The site on this CAP-Gly domain-containing protein from Meloidogyne poses a problem of mixed chemistry. Nonpolar side chains lie among acidic and basic ones, so a binder has to cover greasy surface while accommodating charges of both signs. The starting design is an 84-residue minibinder that meets the site with two helices. All structures and binding outcomes here are computed predictions, and none comes from an assay.

Target sequence: MQVGKRCIVRTSGQKPRFAKIAYIGPTHFDAKQEASRPNNWVGVIYENPEGKNDGSLDGKRYFTCRPNYGGFVLPTSIEVLEEDGHFVNDQNDNEQIEEI

Starting binder sequence: HHLTQEQQDAQQLEDDKAHLVWMRRDRALLKRDFKGYKKKAAGGSARAKQIVALFEEFLPENKENIKKQEKKVAKLKKKVQQNQ

Each mutant is built on the current lead, initially the starting design, and compared with it.

The first mutant carries H1N, H19Q, L30F and Q50R. In binder helix 1, H19 rests against target R66 and L30 against target R6; binder H1 and Q50 make no lasting contact. As a result of these replacements, predicted affinity is gained, and the mutant becomes the current lead. The pose shifts, and F30 spans target R6, F18, E47 and L81. Binder Q19 hydrogen-bonds to target R66, while binder R50 sits near the like charge of target R10. The broad reach of the phenyl ring is a plausible benefit, though no replacement can be credited alone.

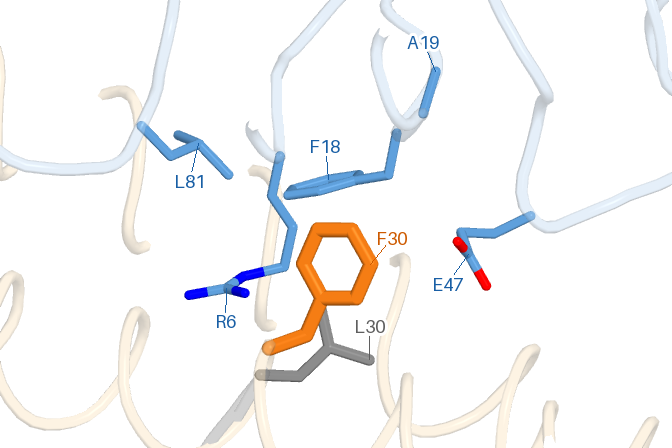
L30F is shown with target R6, F18, A19, E47 and L81, with the old side chain gray, the new one orange and target residues blue. In every panel, a dashed line is a polar contact in that particular model; the discussion ignores those that don't recur across predictions.

The next mutant combines Q19D, F55I, F58N and E61H. Binder Q19 hydrogen-bonds to target R66. In helix 2, F55 covers target F18 and L81, F58 covers target F18 and E47, and E61 pairs with target K15. Carrying these replacements, the binder is predicted to bind far worse than the current lead. No reliable pose emerges, but removing both rings from target F18 is a possible cause.

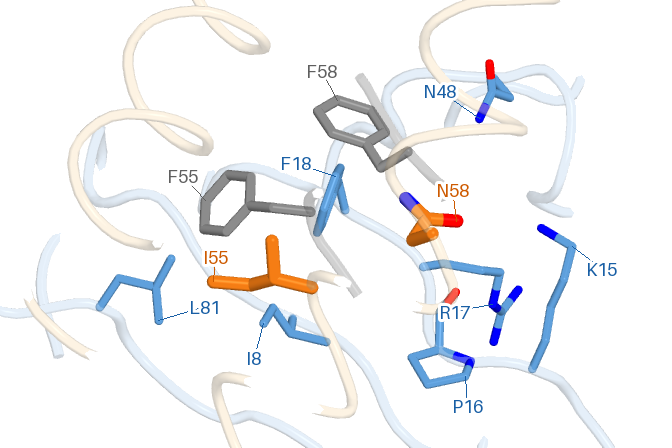
F58N and F55I are shown with target I8, K15, P16, R17, F18, N48 and L81.

L29D, F30L, L54E and F58K come together. Binder L29 leans on target R6, L54 lies over target I8, P16 and F18, and F30 and F58 both touch target F18 and E47. Here predicted binding goes down sharply. Binder D29 only grazes target R6, L30 keeps just target R6 and F18, and K58 keeps target F18. Binder E54 gains a salt bridge to target R10, but the combined loss of nonpolar surface probably outweighs it.

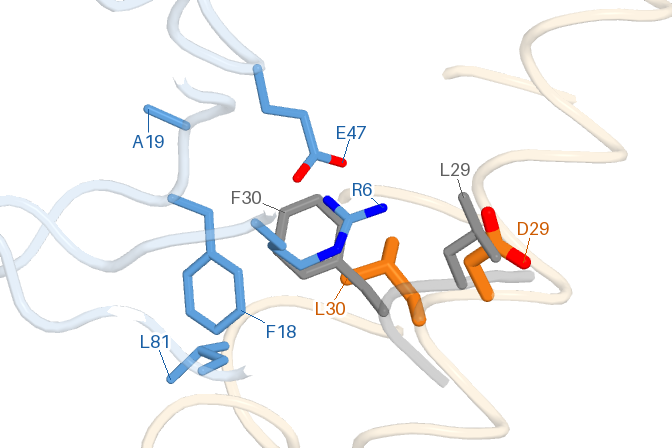
F30L and L29D are shown with target R6, F18, A19, E47 and L81.

L29T and F30I alter neighboring binder residues that share target R6, with F30 also reaching target F18, E47 and L81. As a result, much predicted affinity is lost. The complex cannot be modelled with confidence. Both new side chains are smaller and β-branched, which may cost reach as well as helix stability.

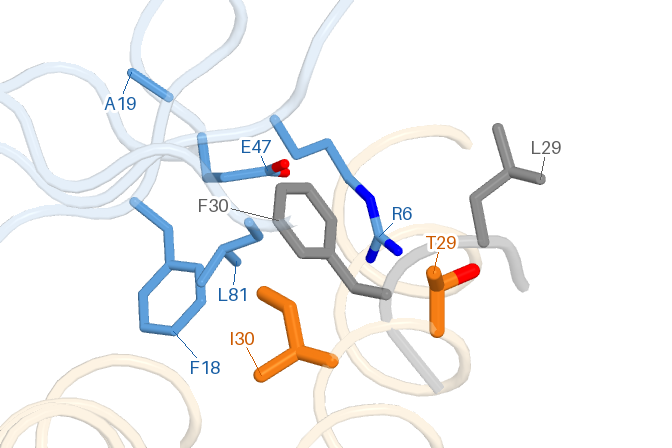
F30I and L29T are shown with target R6, F18, A19, E47 and L81.

D15K and M23S change helix 1 residues that have no persistent contact with the target. Carrying them, the binder is predicted to bind better, and it becomes the current lead. Binder K15 remains out of contact, and S23 just brushes target R66. Elsewhere, binder N65 moves its hydrogen bond from target N48 to Y69, and binder Q19 loses its hydrogen bond to target R66. These contacts do not explain the gain.

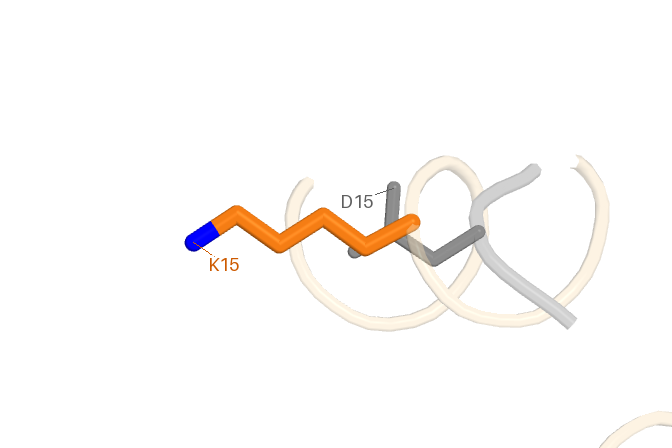
D15K is shown with no target residue close enough to be drawn.

E61Q neutralizes a binder glutamate that forms a salt bridge with target K15 and lies near target E50. Predicted binding stays about where it was, and the current lead is kept. Binder Q61 makes only glancing contact with target N48. The lost attraction and the relieved repulsion may roughly cancel.

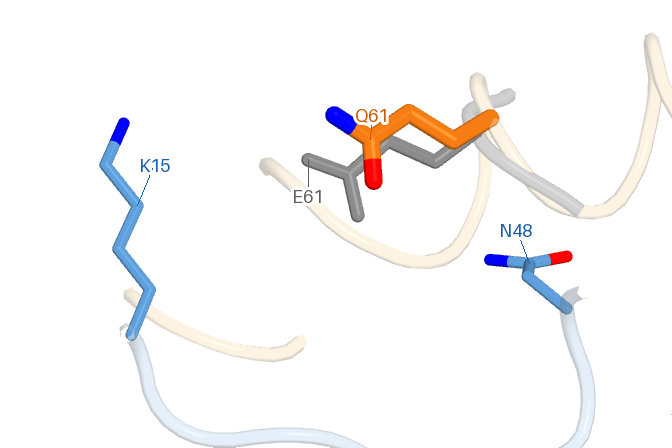
E61Q is shown with target K15 and N48.

L29D and F30V replace the binder leucine on target R6 and the ring that spans target R6, F18, E47 and L81. As a result, predicted affinity falls steeply. Binder D29 hardly meets target R6, despite their opposite charges, and V30 touches that arginine alone. Valine is likely too short to reach the rest of the patch, although the aspartate may share the blame.

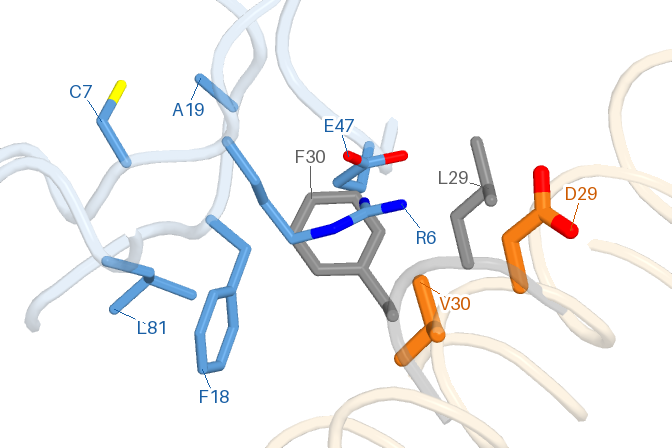
F30V and L29D are shown with target R6, C7, F18, A19, E47 and L81.

F30R alone puts a cation in place of the binder ring lying against target R6, F18, E47 and L81. Carrying it, the binder is expected to bind far worse than the current lead. R30 forms a salt bridge with target E47 and still touches F18, but leaves R6 and L81. The pose shifts, and binder D26 loses its salt bridge to target K20. A flexible, charged chain beside target R6 seems a poor substitute for a flat nonpolar face.

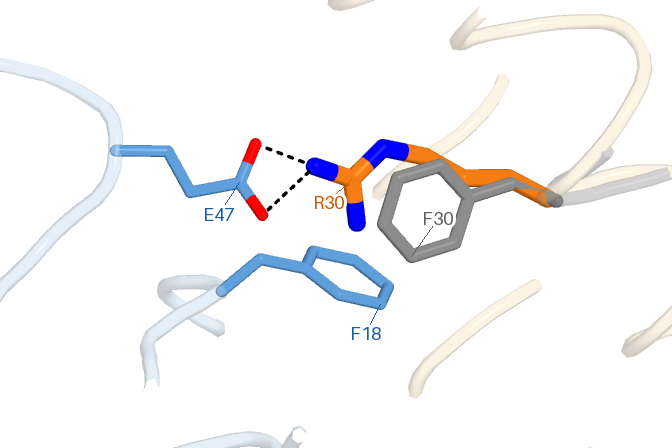
F30R is shown with target F18 and E47, with the old binder laid onto the new pose.

F30Y adds a hydroxyl to the same binder ring, which sits among target R6, F18, E47 and L81. Modelled binding goes down by a wide margin. Y30 keeps target R6, F18 and E47, but both it and binder I51 lose target L81. The hydroxyl may be hard to accommodate here, because of either its bulk or the cost of taking it out of water.

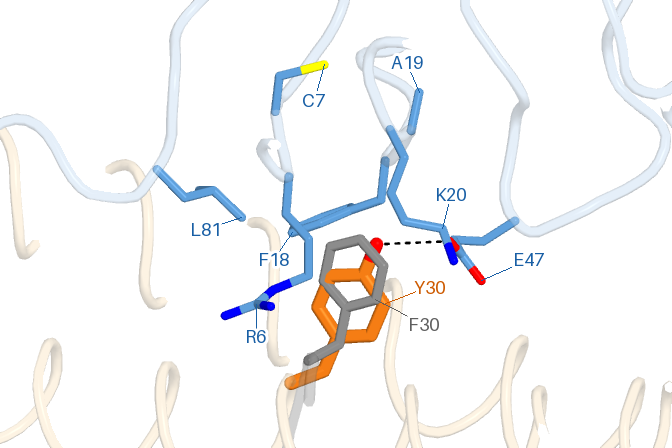
F30Y is shown with target R6, C7, F18, A19, K20, E47 and L81.

F58V shrinks the helix 2 ring that rests on target F18 and E47. As a result, predicted affinity is lost. Binder V58 touches target P16, R17 and F18 but no longer E47, and binder D26 and F30 also lose their packing against that glutamate. The larger ring probably helps seat both helices around target E47.

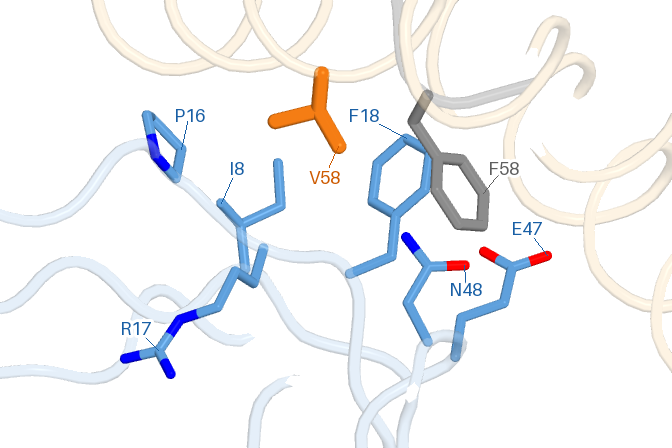
F58V is shown with target I8, P16, R17, F18, E47 and N48.

R47L is paired with N62Q. Binder R47 lies along target E79, forms a salt bridge with it and hydrogen-bonds to the backbone of target V80; binder N62 only skims target E47 and N48. Carrying both replacements, the binder is predicted to bind far worse, and it has no dependable pose. Leucine can make neither of the arginine's polar interactions, so R47L is the likelier cause, though it is not tested alone.

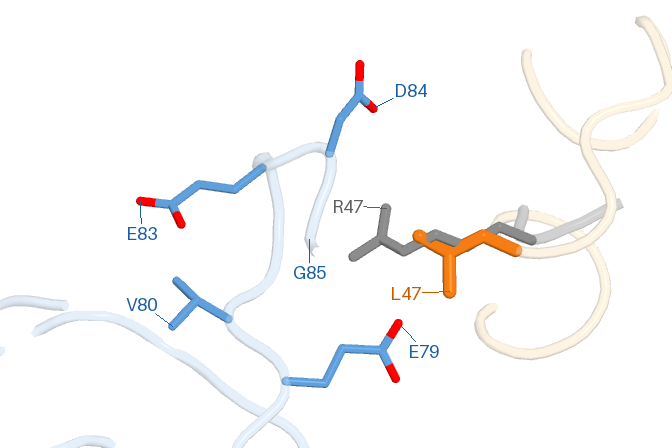
R47L is shown with target E79, V80, E83, D84 and G85, with the mutant laid onto the earlier design's pose.

L54D puts a short acid in place of the helix 2 leucine covering target I8, P16 and F18. Predicted binding goes up, and this mutant becomes the current lead. Binder D54 gives up target I8 but keeps P16 and F18 and forms a salt bridge with target R10. The position borders both nonpolar surface and a positive charge, and aspartate apparently serves both. Glutamate makes the same bridge in the earlier L54E mutant, where the accompanying replacements may mask any benefit.

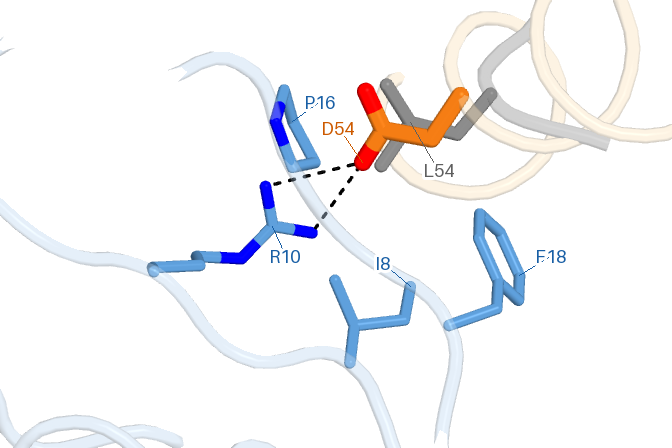
L54D is shown with target I8, R10, P16 and F18.

R50D, D54V, F55I and E61W all fall in helix 2. Binder R50 pairs with target E79 while lying near R10, binder D54 pairs with target R10, and binder E61 with target K15; F55 covers target F18 and L81. As a result of these replacements, predicted affinity drops heavily. No trustworthy pose is found. Losing the charge pairs along with an aromatic ring could account for this, but the effects cannot be separated.

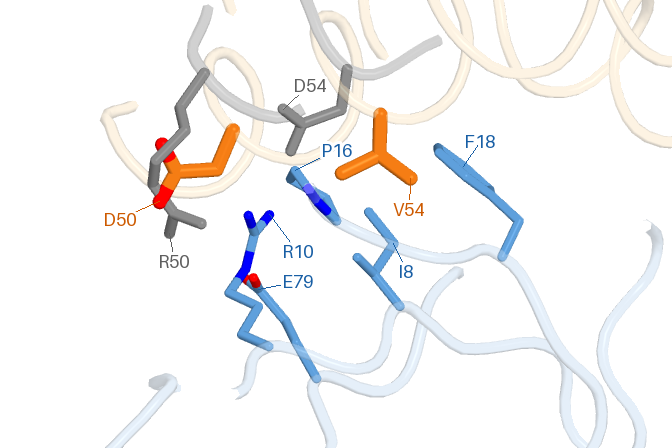
D54V and R50D are shown with target I8, R10, P16, F18 and E79, with the mutant laid onto the earlier design's pose.

R47M and D54R replace the binder arginine holding target E79 and V80 and the binder aspartate paired with target R10. Carrying them, the binder is expected to bind far worse than the current lead. M47 touches target F87 instead. R54 lies over target I8, P16 and F18 and reaches E79, but brings a positive charge close to target R10. That repulsion and the lost polar contacts of binder R47 may both contribute.

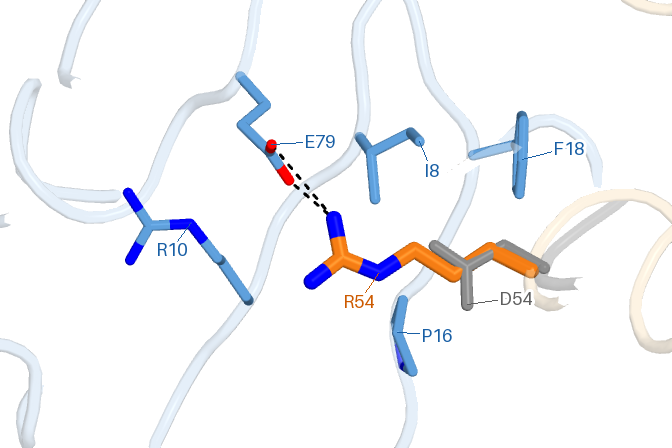
D54R is shown with target I8, R10, P16, F18 and E79.

F55L and F58R replace the helix 2 rings on target F18, of which F55 also touches target L81 and F58 target E47. Computed binding goes down. Binder L55 retains only target F18. Binder R58 stays on F18, hydrogen-bonds to the backbone of target P16 and pairs with target E50, though it lies near the like charge of target K15. The new polar contacts apparently do not make up for the aromatic packing.

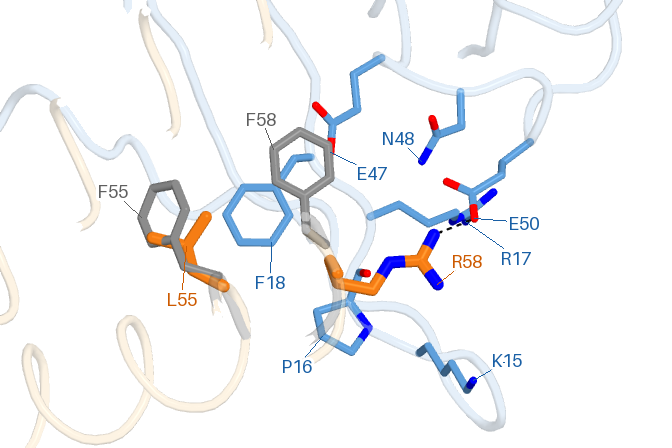
F58R and F55L are shown with target K15, P16, R17, F18, E47, N48 and E50.

F30Y is next combined with N65L. Binder F30 spans target R6, F18, E47 and L81, and binder N65 hydrogen-bonds to target Y69. As a result of the pair, predicted affinity is lost. This time Y30 keeps all of the ring's partners and hydrogen-bonds to target E47, while binder L65 only brushes target E47, N48 and Y69. In both tyrosine mutants, binder D26 loses packing against target K20 and binder I51 against target L81, so the hydroxyl may unsettle the surrounding fit.

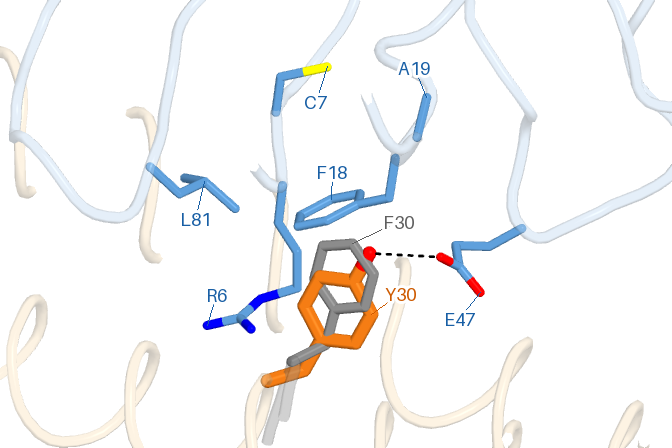
F30Y is shown with target R6, C7, F18, A19, E47 and L81.

L29Q and R50Q replace the binder leucine on target R6 and the binder arginine between target E79 and R10. Carrying them, the binder is predicted to bind much like the current lead, which is retained. Q29 still lies against target R6 and adds a hydrogen bond to it, so leucine seems unnecessary there. Q50 makes no lasting contact, shedding an attraction and a repulsion together. Opposing effects of the two replacements remain possible.

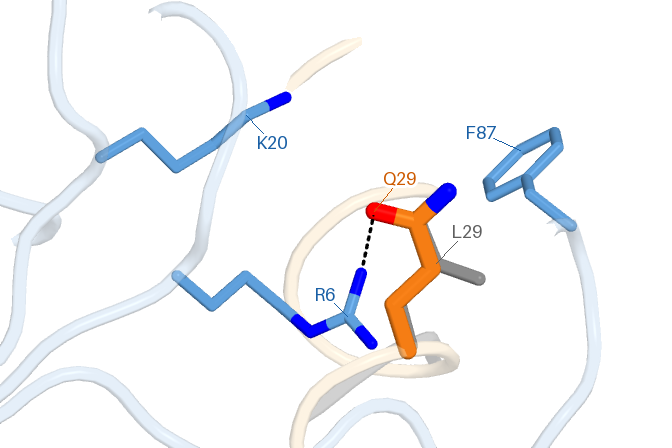
L29Q is shown with target R6, K20 and F87.

D26Y, R32Y, F55V and N65G involve both helices. Binder D26 pairs with target K20 beside E47, binder R32 lies near target R6, F55 covers target F18 and L81, and N65 hydrogen-bonds to target Y69. Predicted binding goes down greatly. The pose shifts, with binder Y26 against target R6, F18 and A19 and hydrogen-bonded to the A19 backbone. Binder Y32 grazes target D84, V55 keeps only target F18, and G65 is out of contact. The bulky Y26 may displace the binder, but any of the replacements could contribute.

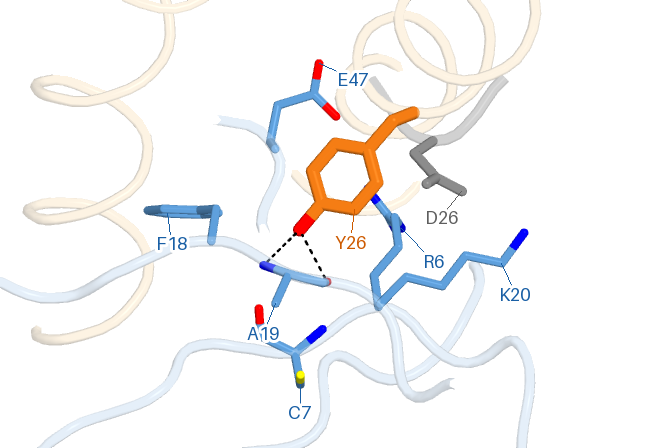
D26Y is shown with target R6, C7, F18, A19, K20 and E47, with the old binder laid onto the new pose.

S23Q and E61A replace a binder serine that skims target R66 and the binder glutamate between target K15 and E50. As a result, predicted affinity is neither clearly gained nor lost, and the current lead stands. Binder Q23 lightly touches target Y69, and A61 target N48. As with E61Q, the salt bridge to target K15 appears to bring little net benefit.

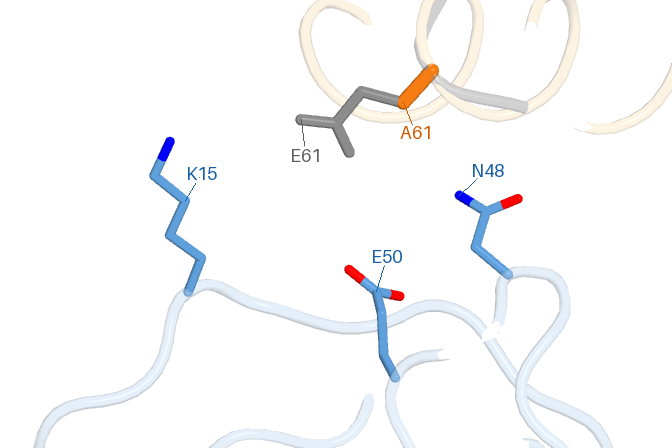
E61A is shown with target K15, N48 and E50.

The best design overall is the L54D mutant, which carries H1N, D15K, H19Q, M23S, L30F, Q50R and L54D. It is predicted to bind far better than the starting design, and its interface is modelled with confidence.

Final binder sequence: NHLTQEQQDAQQLEKDKAQLVWSRRDRALFKRDFKGYKKKAAGGSARAKRIVADFEEFLPENKENIKKQEKKVAKLKKKVQQNQ

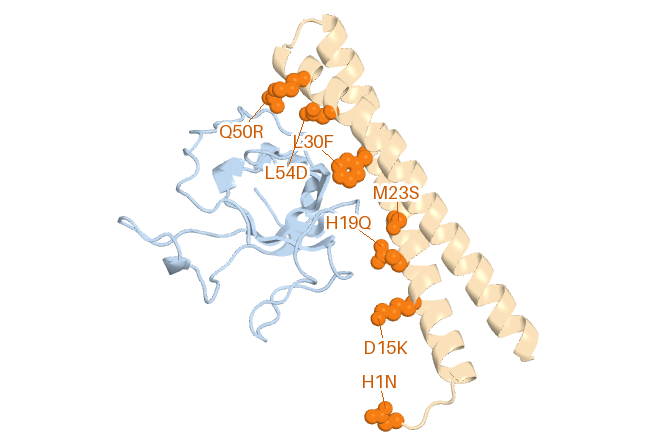
The whole final complex is shown with the target pale blue, the binder pale orange and the side chains that differ from the start as orange spheres.

For this target, the predictions favor an aromatic core over target F18 and L81, with matched charges at its edges. Binder position 30 is best served by phenylalanine, which also reaches target R6 and E47; tyrosine and arginine fare worse even as lone replacements, as does every mutant with a smaller aliphatic residue there. Phenylalanine is also favored at binder position 58 and probably at 55, which changes only in combination. Binder I51 and Y37, never replaced, add nonpolar contact with target L81.

At the edges, the predictions favor aspartate at binder position 54, facing target R10. On weaker evidence, they favor keeping binder R47 against target E79 and V80, and binder D26 against target K20. Binder position 61 tolerates neutral glutamine or alanine, and positions 29 and 50 accept glutamine together. The changes to avoid are shrinking the core rings, trading them for charged side chains even when a new salt bridge forms, and probably placing a positive charge at binder position 54.